Nanobody variants against a carrier domain-containing protein

The target is a carrier domain-containing protein, or one domain of it, from an unclassified Azospirillum: MAVIRQVEAAIRTALFDPDILVDEQTTAADVDGWDSLSHVRIILEIEKRLGISIDGSEASYVKTVGELVDLIGRILSRSGKVIQR

The starting nanobody, numbered sequentially like the target, is: QVQLVESGGGLVQAGDSLRVSCAGSGFIFEDFLMGWFRQAPGKEREFVASILDERYTDYADSVRGRFTISRDNAESMMYLQMNSLKPEDTAVYYCAARDLLDVENPTRGQFGYWGQGTQVTVSS

Co-folded model of the target and the binder:
């Protein structure tokens, strides 16, 4: 599963723009409509799509889509430490 | 339907290596977080390792540096290479899968699919 493609899909959904393309170097300033309010929607959409919870303080330190992808990948892999019944 | 089948368990001596495998079927393998868990007699099942892809893996502290998880999405296989085995690694090892994308799956967000397990026994 390509995490960056899921992030791209979440951004497209949150910003109502199906033509948005991102790469690892992309910042919020590079994407029309990505501001502090829509950032919250983007994070919520990622959480919904991937079934994860992203700590707001961790999300606030990422500067690029690549860093967001890395954060998400680490969260996804760490979620296995919770005991499953 | 999702099926997970482990193989490769056995009896080994402390210090030996062993590789266990998991074959997946009935799902798009690459869209699942894959993991290994283990359960020793009289203990709760515990996390061993997980893999999203080669960049994003995680390990229980007790196995970090000794065990290596890997996956081959083309063959729908996951592996656990277990080196420097200790008697405390003795357990039934379970393959597990977590659906990442199907919003209608009621187990999404947790490891909802499990194999039958393969016994690994490490004698001193």
């Amino acid at each position: 599963m390509a995490v960056i493609r899921q992030v791209e899909a979440a951004i497209r959904t949150a910003l109502f723009d199906p033509d948005i393309l991102v790469d690892e170097q992309t910042t919020a300033a590079d994407v029309d409509g990505w501001d502090s309010l829509s950032h919250v929607r983007i994070i919520l959409e990622i959480e919904k799509r991937l079934g994860i919870s992203i700590d707001g303080s961790e999300a606030s330190y990422v500067k690029t889509v690549g860093e967001l992808v890395d954060l998400i990948g680490r969260i996804l892999s760490r979620s296995g430490k919770v005991i499953q019944r | 339907q999702v099926q997970l089948v482990e193989s490769g368990g056995g009896l080994v001596q402390a210090g030996d290596s062993l590789r266990v495998s998991c074959a997946g079927s009935g799902f798009i393998f690459e869209d699942f977080l894959m993991g290994w868990f283990r359960q020793a007699p009289g203990k709760e099942r515990e996390f061993v390792a997980s893999i999203l892809d080669e960049r994003y893996t995680d390990y229980a502290d007790s196995v970090r540096g000794r065990f290596t998880i890997s996956r081959d999405n083309a063959e729908s296989m996951m592996y656990l290479q277990m080196n420097s085995l200790k008697p405390e690694d003795t357990a039934v090892y379970y393959c597990a899968a977590r659906d990442l994308l199907d919003v209608e799956n009621p187990t999404r967000g947790q490891f909802g699919y499990w194999g039958q397990g393969t016994q690994v026994t490490v004698s001193s």

All structures and outcomes described here are model predictions, and none comes from an experiment.

The first mutant combines Y56->L in the binder's CDR2 with F111->I in CDR3, and the calculation strongly disfavors it. In the starting template, Y56 lies against target helix residues D70 and G73 and hydrogen-bonds to D70, while F111 rests on target G80 and Q84. The mutant cannot be placed reliably. Branched aliphatic side chains may be poor substitutes for these flat rings, though either change could be responsible.

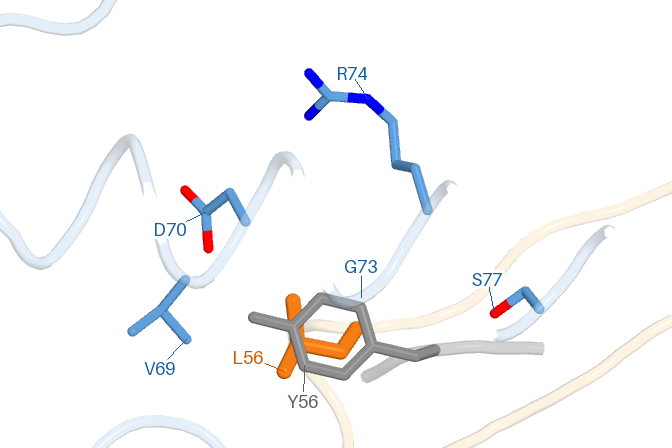
Y56->L near target D70 and G73, with the old side chain gray, the new one orange and target residues blue. Each close-up shows one of several predicted models, with close polar atoms joined by dashes; the discussion ignores those that don't recur across predictions.

R55->Q with Y56->T, both in CDR2, is predicted to weaken binding sharply. R55 forms a salt bridge with target D70, so the template holds this acid with adjacent residues. Glutamine lacks the charge and threonine the ring, which together may explain why no dependable complex emerges.

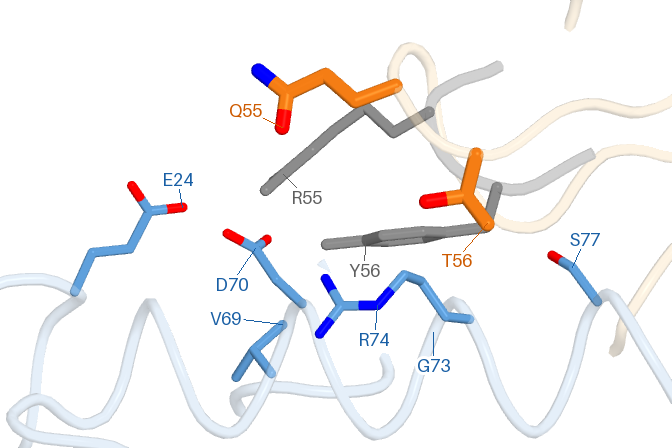
R55->Q and Y56->T with target E24, D70 and G73.

The CDR3 pair R98->S and G109->D is heavily disfavored. R98 hydrogen-bonds to target S79 and the backbone of G51, a loop residue that binder G109 just grazes. The mutant's placement is uncertain. Serine probably lacks arginine's reach, and aspartate may restrict a loop that relies on glycine's flexibility.

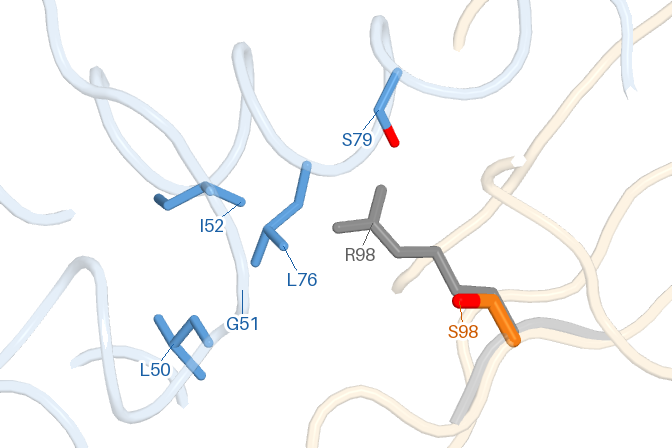
R98->S near target L50, G51 and S79.

T57->I in CDR2 with P106->A in CDR3 is predicted to strengthen binding. Position 57 only brushes target S77 before and after. P106 has no lasting contact, whereas A106 lightly meets target R49, L50 and G51. Elsewhere, binder D31 gains packing on target A2, and the backbones of binder Y59 and L100 gain hydrogen bonds to target K81 and Q6, respectively. The binder loses the links from E30 to target M1, L33 to target L76, and R98 to target G51. Removing proline may let CDR3 settle differently, but neither change is tested alone. This mutant becomes the template.

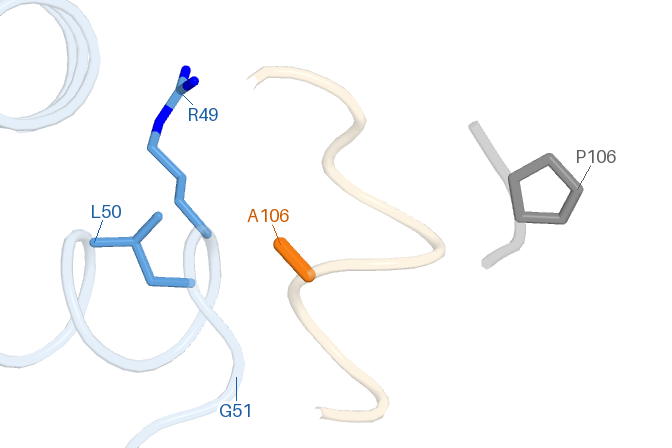
P106->A beside target R49, L50 and G51.

Combining L100->K and T107->R in CDR3 brings a large predicted loss of binding. L100 packs on target A2 and L76, and T107 skims target G51. No trustworthy arrangement is found for the mutant. Lysine puts a charge on a nonpolar patch, and arginine adds one near target K48 and R49; either could be costly.

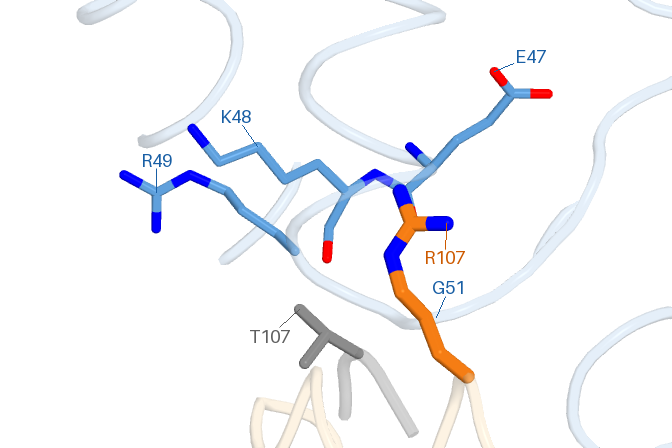
T107->R near target K48, R49 and G51.

The calculation also strongly disfavors N105->R with Q110->E, both in CDR3. N105 has no persistent partner, while Q110 lies against target Q84 and hydrogen-bonds to the backbone of R85 in the C-terminal tail. Glutamate gives up the amide's hydrogen-bond donor, and arginine adds positive charge toward a basic site. With the mutant's position unresolved, both explanations are tentative.

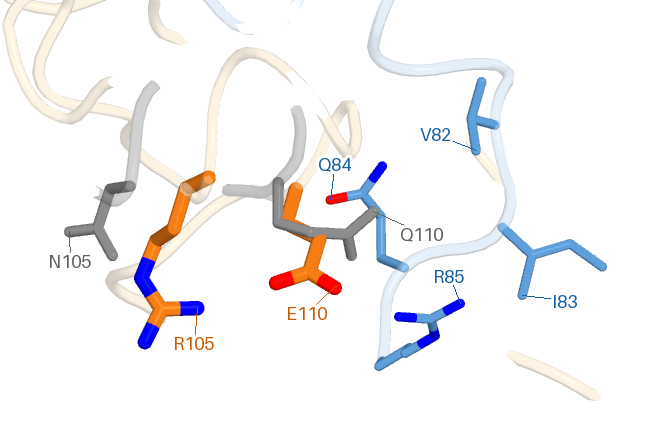
N105->R and Q110->E with target residues V82 to R85.

R98->P alone, in CDR3, is predicted to weaken binding greatly. In this template R98 hydrogen-bonds to the backbone of target L50. Proline cannot donate that bond and may distort the base of the loop. The model no longer settles on a complex.

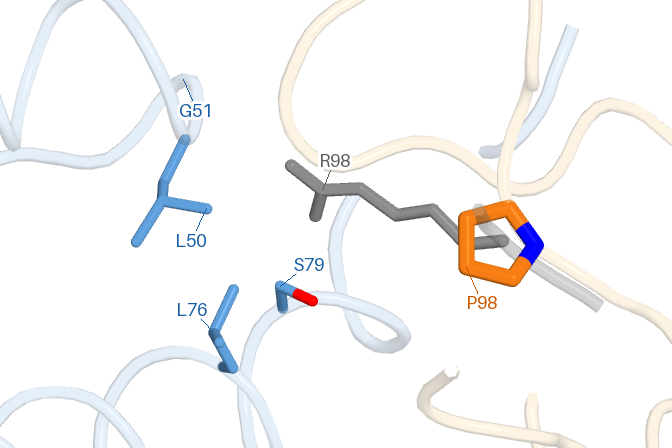
R98->P near target L50, G51 and S79.

L52->F with Y59->D, both in CDR2, is markedly disfavored. L52 makes glancing contact with target V3, G73 and L76, and Y59 bonds to target K81 through its backbone. The mutant has no well-defined binding position. Phenylalanine may crowd the helices, or losing the ring at 59 may unsettle the binder's own strand.

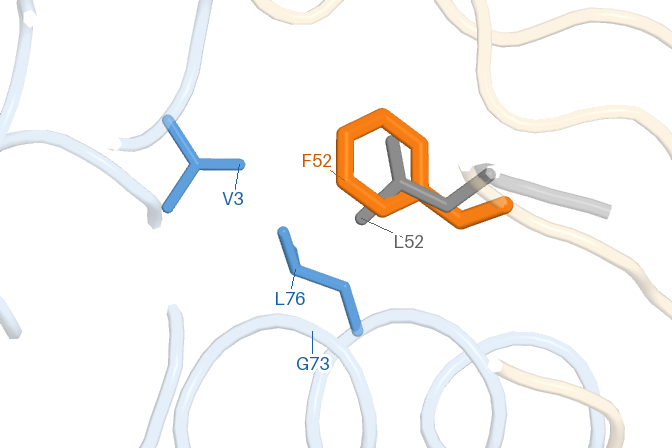
L52->F among target V3, G73 and L76.

Y59->F in CDR2 with L101->M in CDR3 is predicted to strengthen binding substantially. F59 keeps the backbone bond to target K81. L101 packs on target A2 and R5, and M101 extends this contact to Q6, although binder Q110 loses its bond to target R85. Flexible methionine may follow the N-terminal helix more closely, but the gain belongs to the pair. Both changes enter the template.

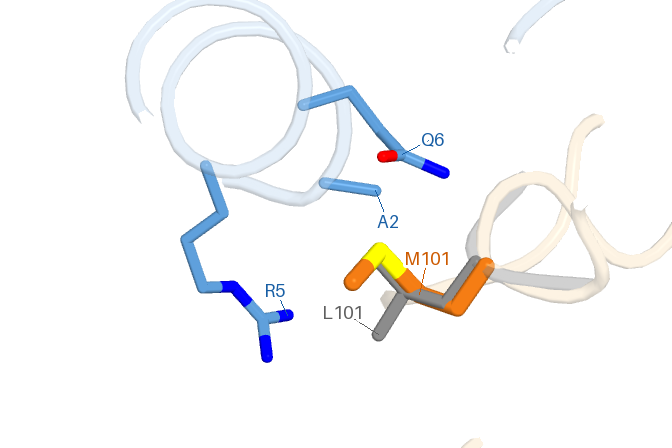
L101->M against target A2, R5 and Q6.

The single CDR2 change L52->Y is strongly disfavored. Leucine sits lightly against target V3, G73 and L76, and with tyrosine the complex becomes uncertain. Together with the earlier phenylalanine mutant, this suggests too little room for an aromatic ring.

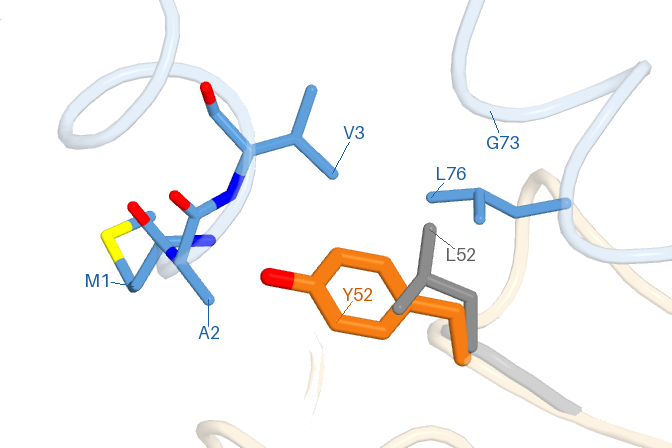
L52->Y near target V3, G73 and L76.

Predicted binding falls steeply with Y56->T and I57->V in CDR2. Y56 now covers target D70, G73 and R74, whereas I57 only grazes target S77. The mutant cannot be positioned with confidence. Losing the broad ring seems the likelier cause, although the changes are not separated.

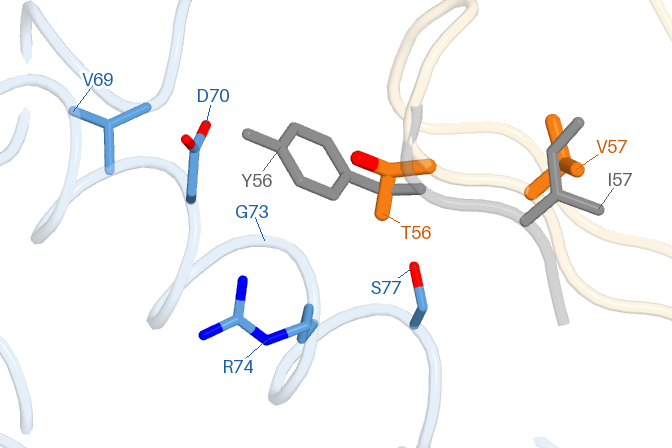
Y56->T and I57->V beside target D70, G73, R74 and S77.

R55->N with F59->L, again in CDR2, is predicted to weaken binding severely. Asparagine cannot replace the salt bridge from R55 to target D70. Leucine could in principle keep the backbone bond from position 59 to target K81, but may support the strand less well than a ring. No reliable structure is available to distinguish these effects.

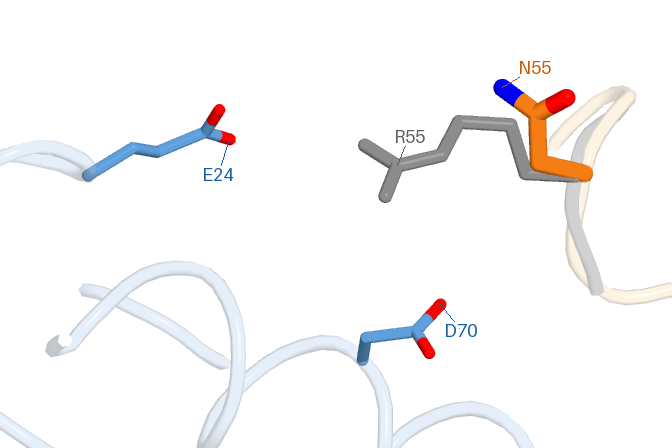
R55->N near target E24 and D70.

The calculation strongly disfavors R98->Y in CDR3. Tyrosine keeps a hydrogen bond to the backbone of target L50, but binder F111 loses both its packing and its backbone bond with target Q84. Arginine may therefore help organize CDR3 against the target's tail, a role that the L50 bond alone does not fill.

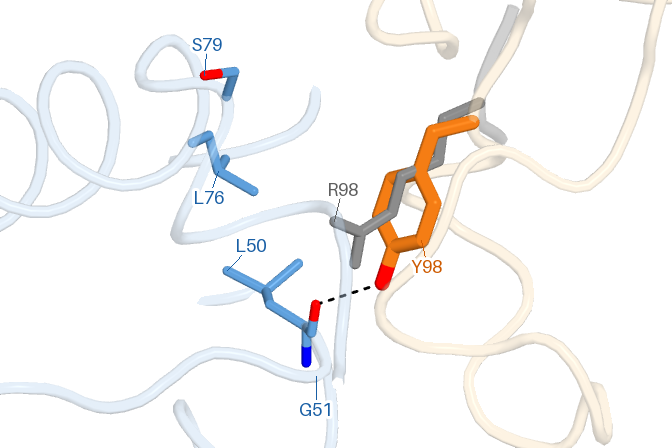
R98->Y near target L50, G51 and S79.

M101->Y in CDR3 is predicted to weaken binding by a wide margin. Methionine lies along target A2, R5 and Q6, while the tyrosine mutant finds no convincing fit. Since leucine is also accommodated here, the helix surface seems to suit an aliphatic chain better than a bulky, rigid ring.

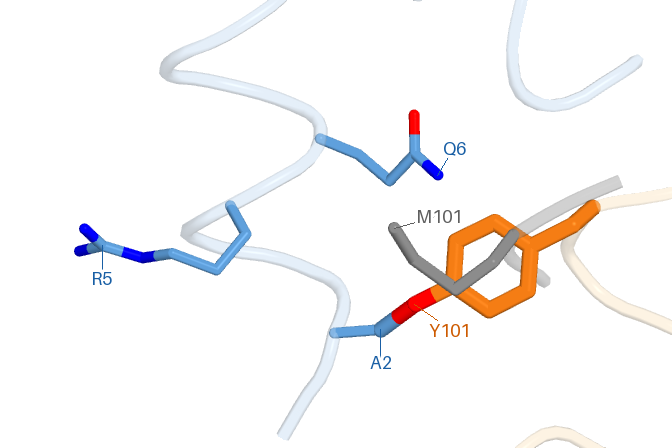
M101->Y beside target A2, R5 and Q6.

D31->W in CDR1 with R55->Y in CDR2 is heavily disfavored. The template has salt bridges from D31 to target R5 and from R55 to target D70. Uncharged aromatic residues can form neither and add bulk, which plausibly explains why the mutant's placement is left in doubt.

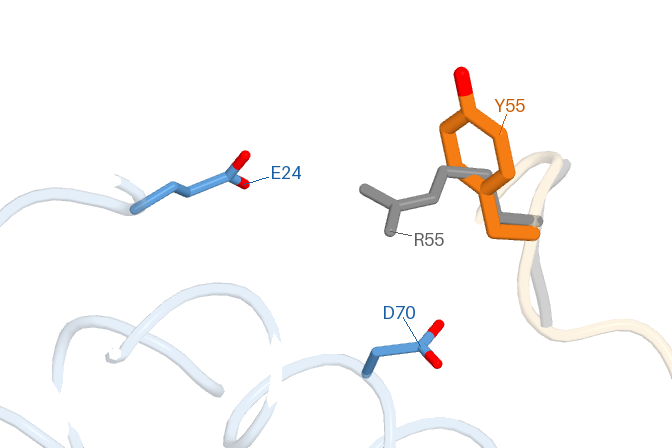
R55->Y near target E24 and D70.

Y56->F in CDR2 leaves predicted binding essentially unchanged. Phenylalanine loses the hydrogen bond to target D70 but still covers D70, G73 and R74. The hydroxyl thus appears dispensable, and the ring probably does the work, consistent with the poor showing of mutants carrying leucine or threonine here. The template keeps Y56.

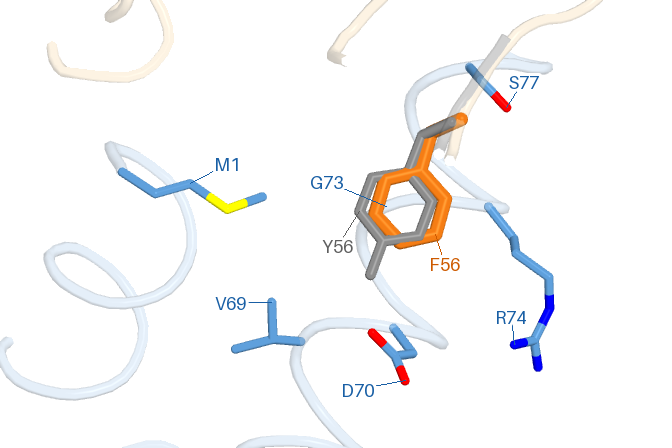
Y56->F against target D70, G73 and R74.

R108->E in CDR3 is favored by the calculation. R108 bonds to the backbones of target K48 and R49 in the starting design but has no stable partner in the current template. E108 lightly contacts target G51, S53 and V82. Binder G109 gains a backbone bond to target Q84, and Q110 regains its bond to target R85, while F111 stops packing on Q84. Glutamate forms no salt bridge, so the benefit may come from a better-seated loop or less repulsion from this basic region. The change joins the template.

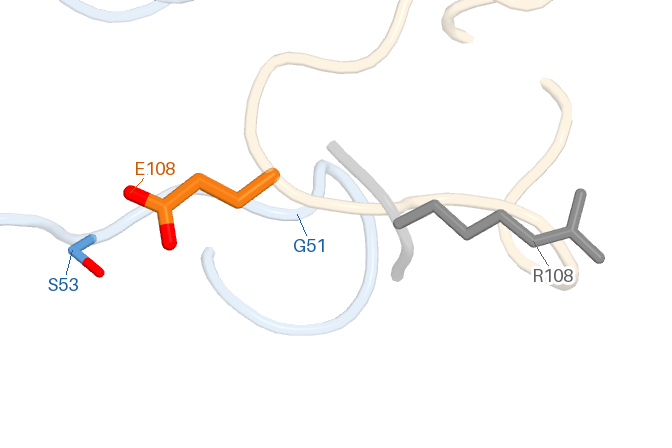
R108->E near target G51 and S53.

S50->V with Y56->R in CDR2 is predicted to weaken binding drastically. The S50 hydroxyl bonds to the backbone of target S77, which valine's side chain cannot do. Arginine at 56 removes the ring from target D70, G73 and R74 and brings a like charge toward R74. Either could account for the lack of a credible complex.

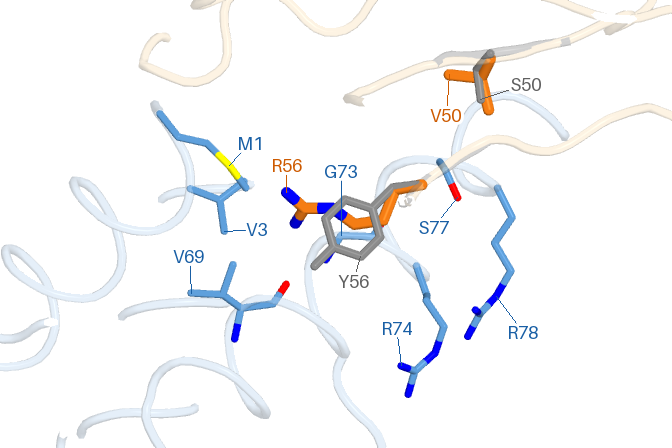
S50->V and Y56->R with target G73, R74 and S77.

The calculation strongly disfavors D58->N in CDR2. Asparagine still packs on target S77 and R78 but loses the salt bridge to K81. Binder F37 also loses contact with target G80, and Q110 its bonds to the backbones of target I83 and R85. Binder R55 regains a salt bridge with target D70, evidently without compensating. Because the two side chains are so alike in shape, the charge at 58 probably helps anchor this end of the target.

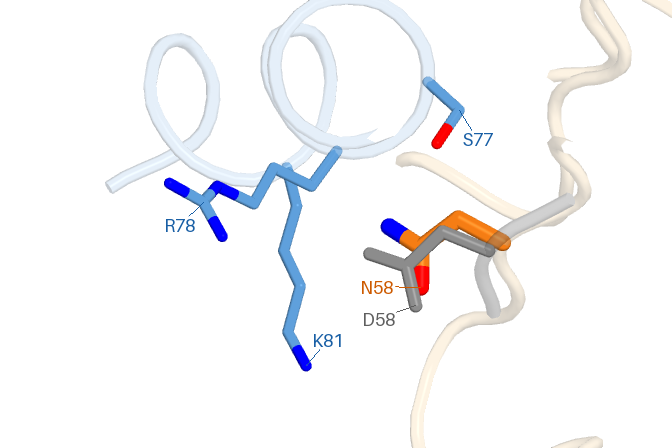
D58->N beside target S77, R78 and K81.

The best design carries T57->I, Y59->F, L101->M, P106->A and R108->E. It has a confidently modelled interface and is predicted to bind much more strongly than the starting nanobody: QVQLVESGGGLVQAGDSLRVSCAGSGFIFEDFLMGWFRQAPGKEREFVASILDERYIDFADSVRGRFTISRDNAESMMYLQMNSLKPEDTAVYYCAARDLMDVENATEGQFGYWGQGTQVTVSS

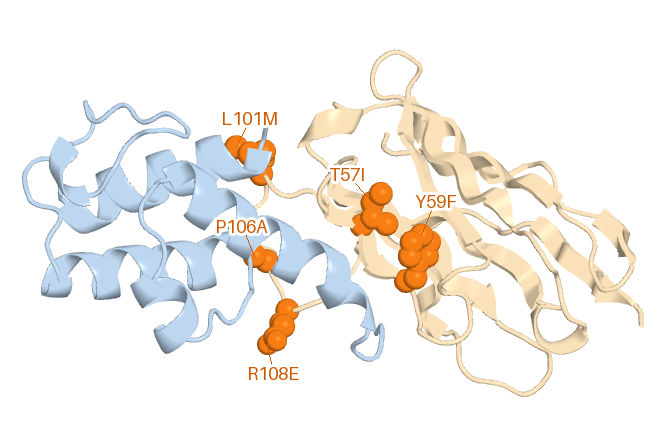
The final complex, with the target pale blue, the binder pale orange and side chains that differ from the start shown as orange spheres.

Along the target's C-terminal helix, the predictions favor an aromatic ring at binder position 56, either Y or F, over D70, G73 and R74, and a negative charge at 58 facing K81. The favored designs also keep a small hydrogen-bond donor at 50 for target S77, leucine at 52 and a ring at 59. They retain binder D31 opposite target R5, and binder R55, which pairs with target E24 in the final model and D70 in earlier ones. Support for keeping 31, 50, 55 and the ring at 59 comes only from paired changes.

In CDR3, the predictions favor arginine at 98 by target L50, and aliphatic L100 and M101 against the target's N-terminal helix. Binder G109, Q110 and F111 hydrogen-bond to the target's tail, while framework F37, F47 and W114 pack around target G80, K81 and Q84. Glutamate is preferred to arginine at 108, and the gains from I57 with A106, and F59 with M101, are known only as pairs. The calculation argues against aromatic bulk at 52 or 101, replacing R98 and neutralizing D58. Less certainly, it also argues against removing the ring at 56 or adding positive charge to CDR3.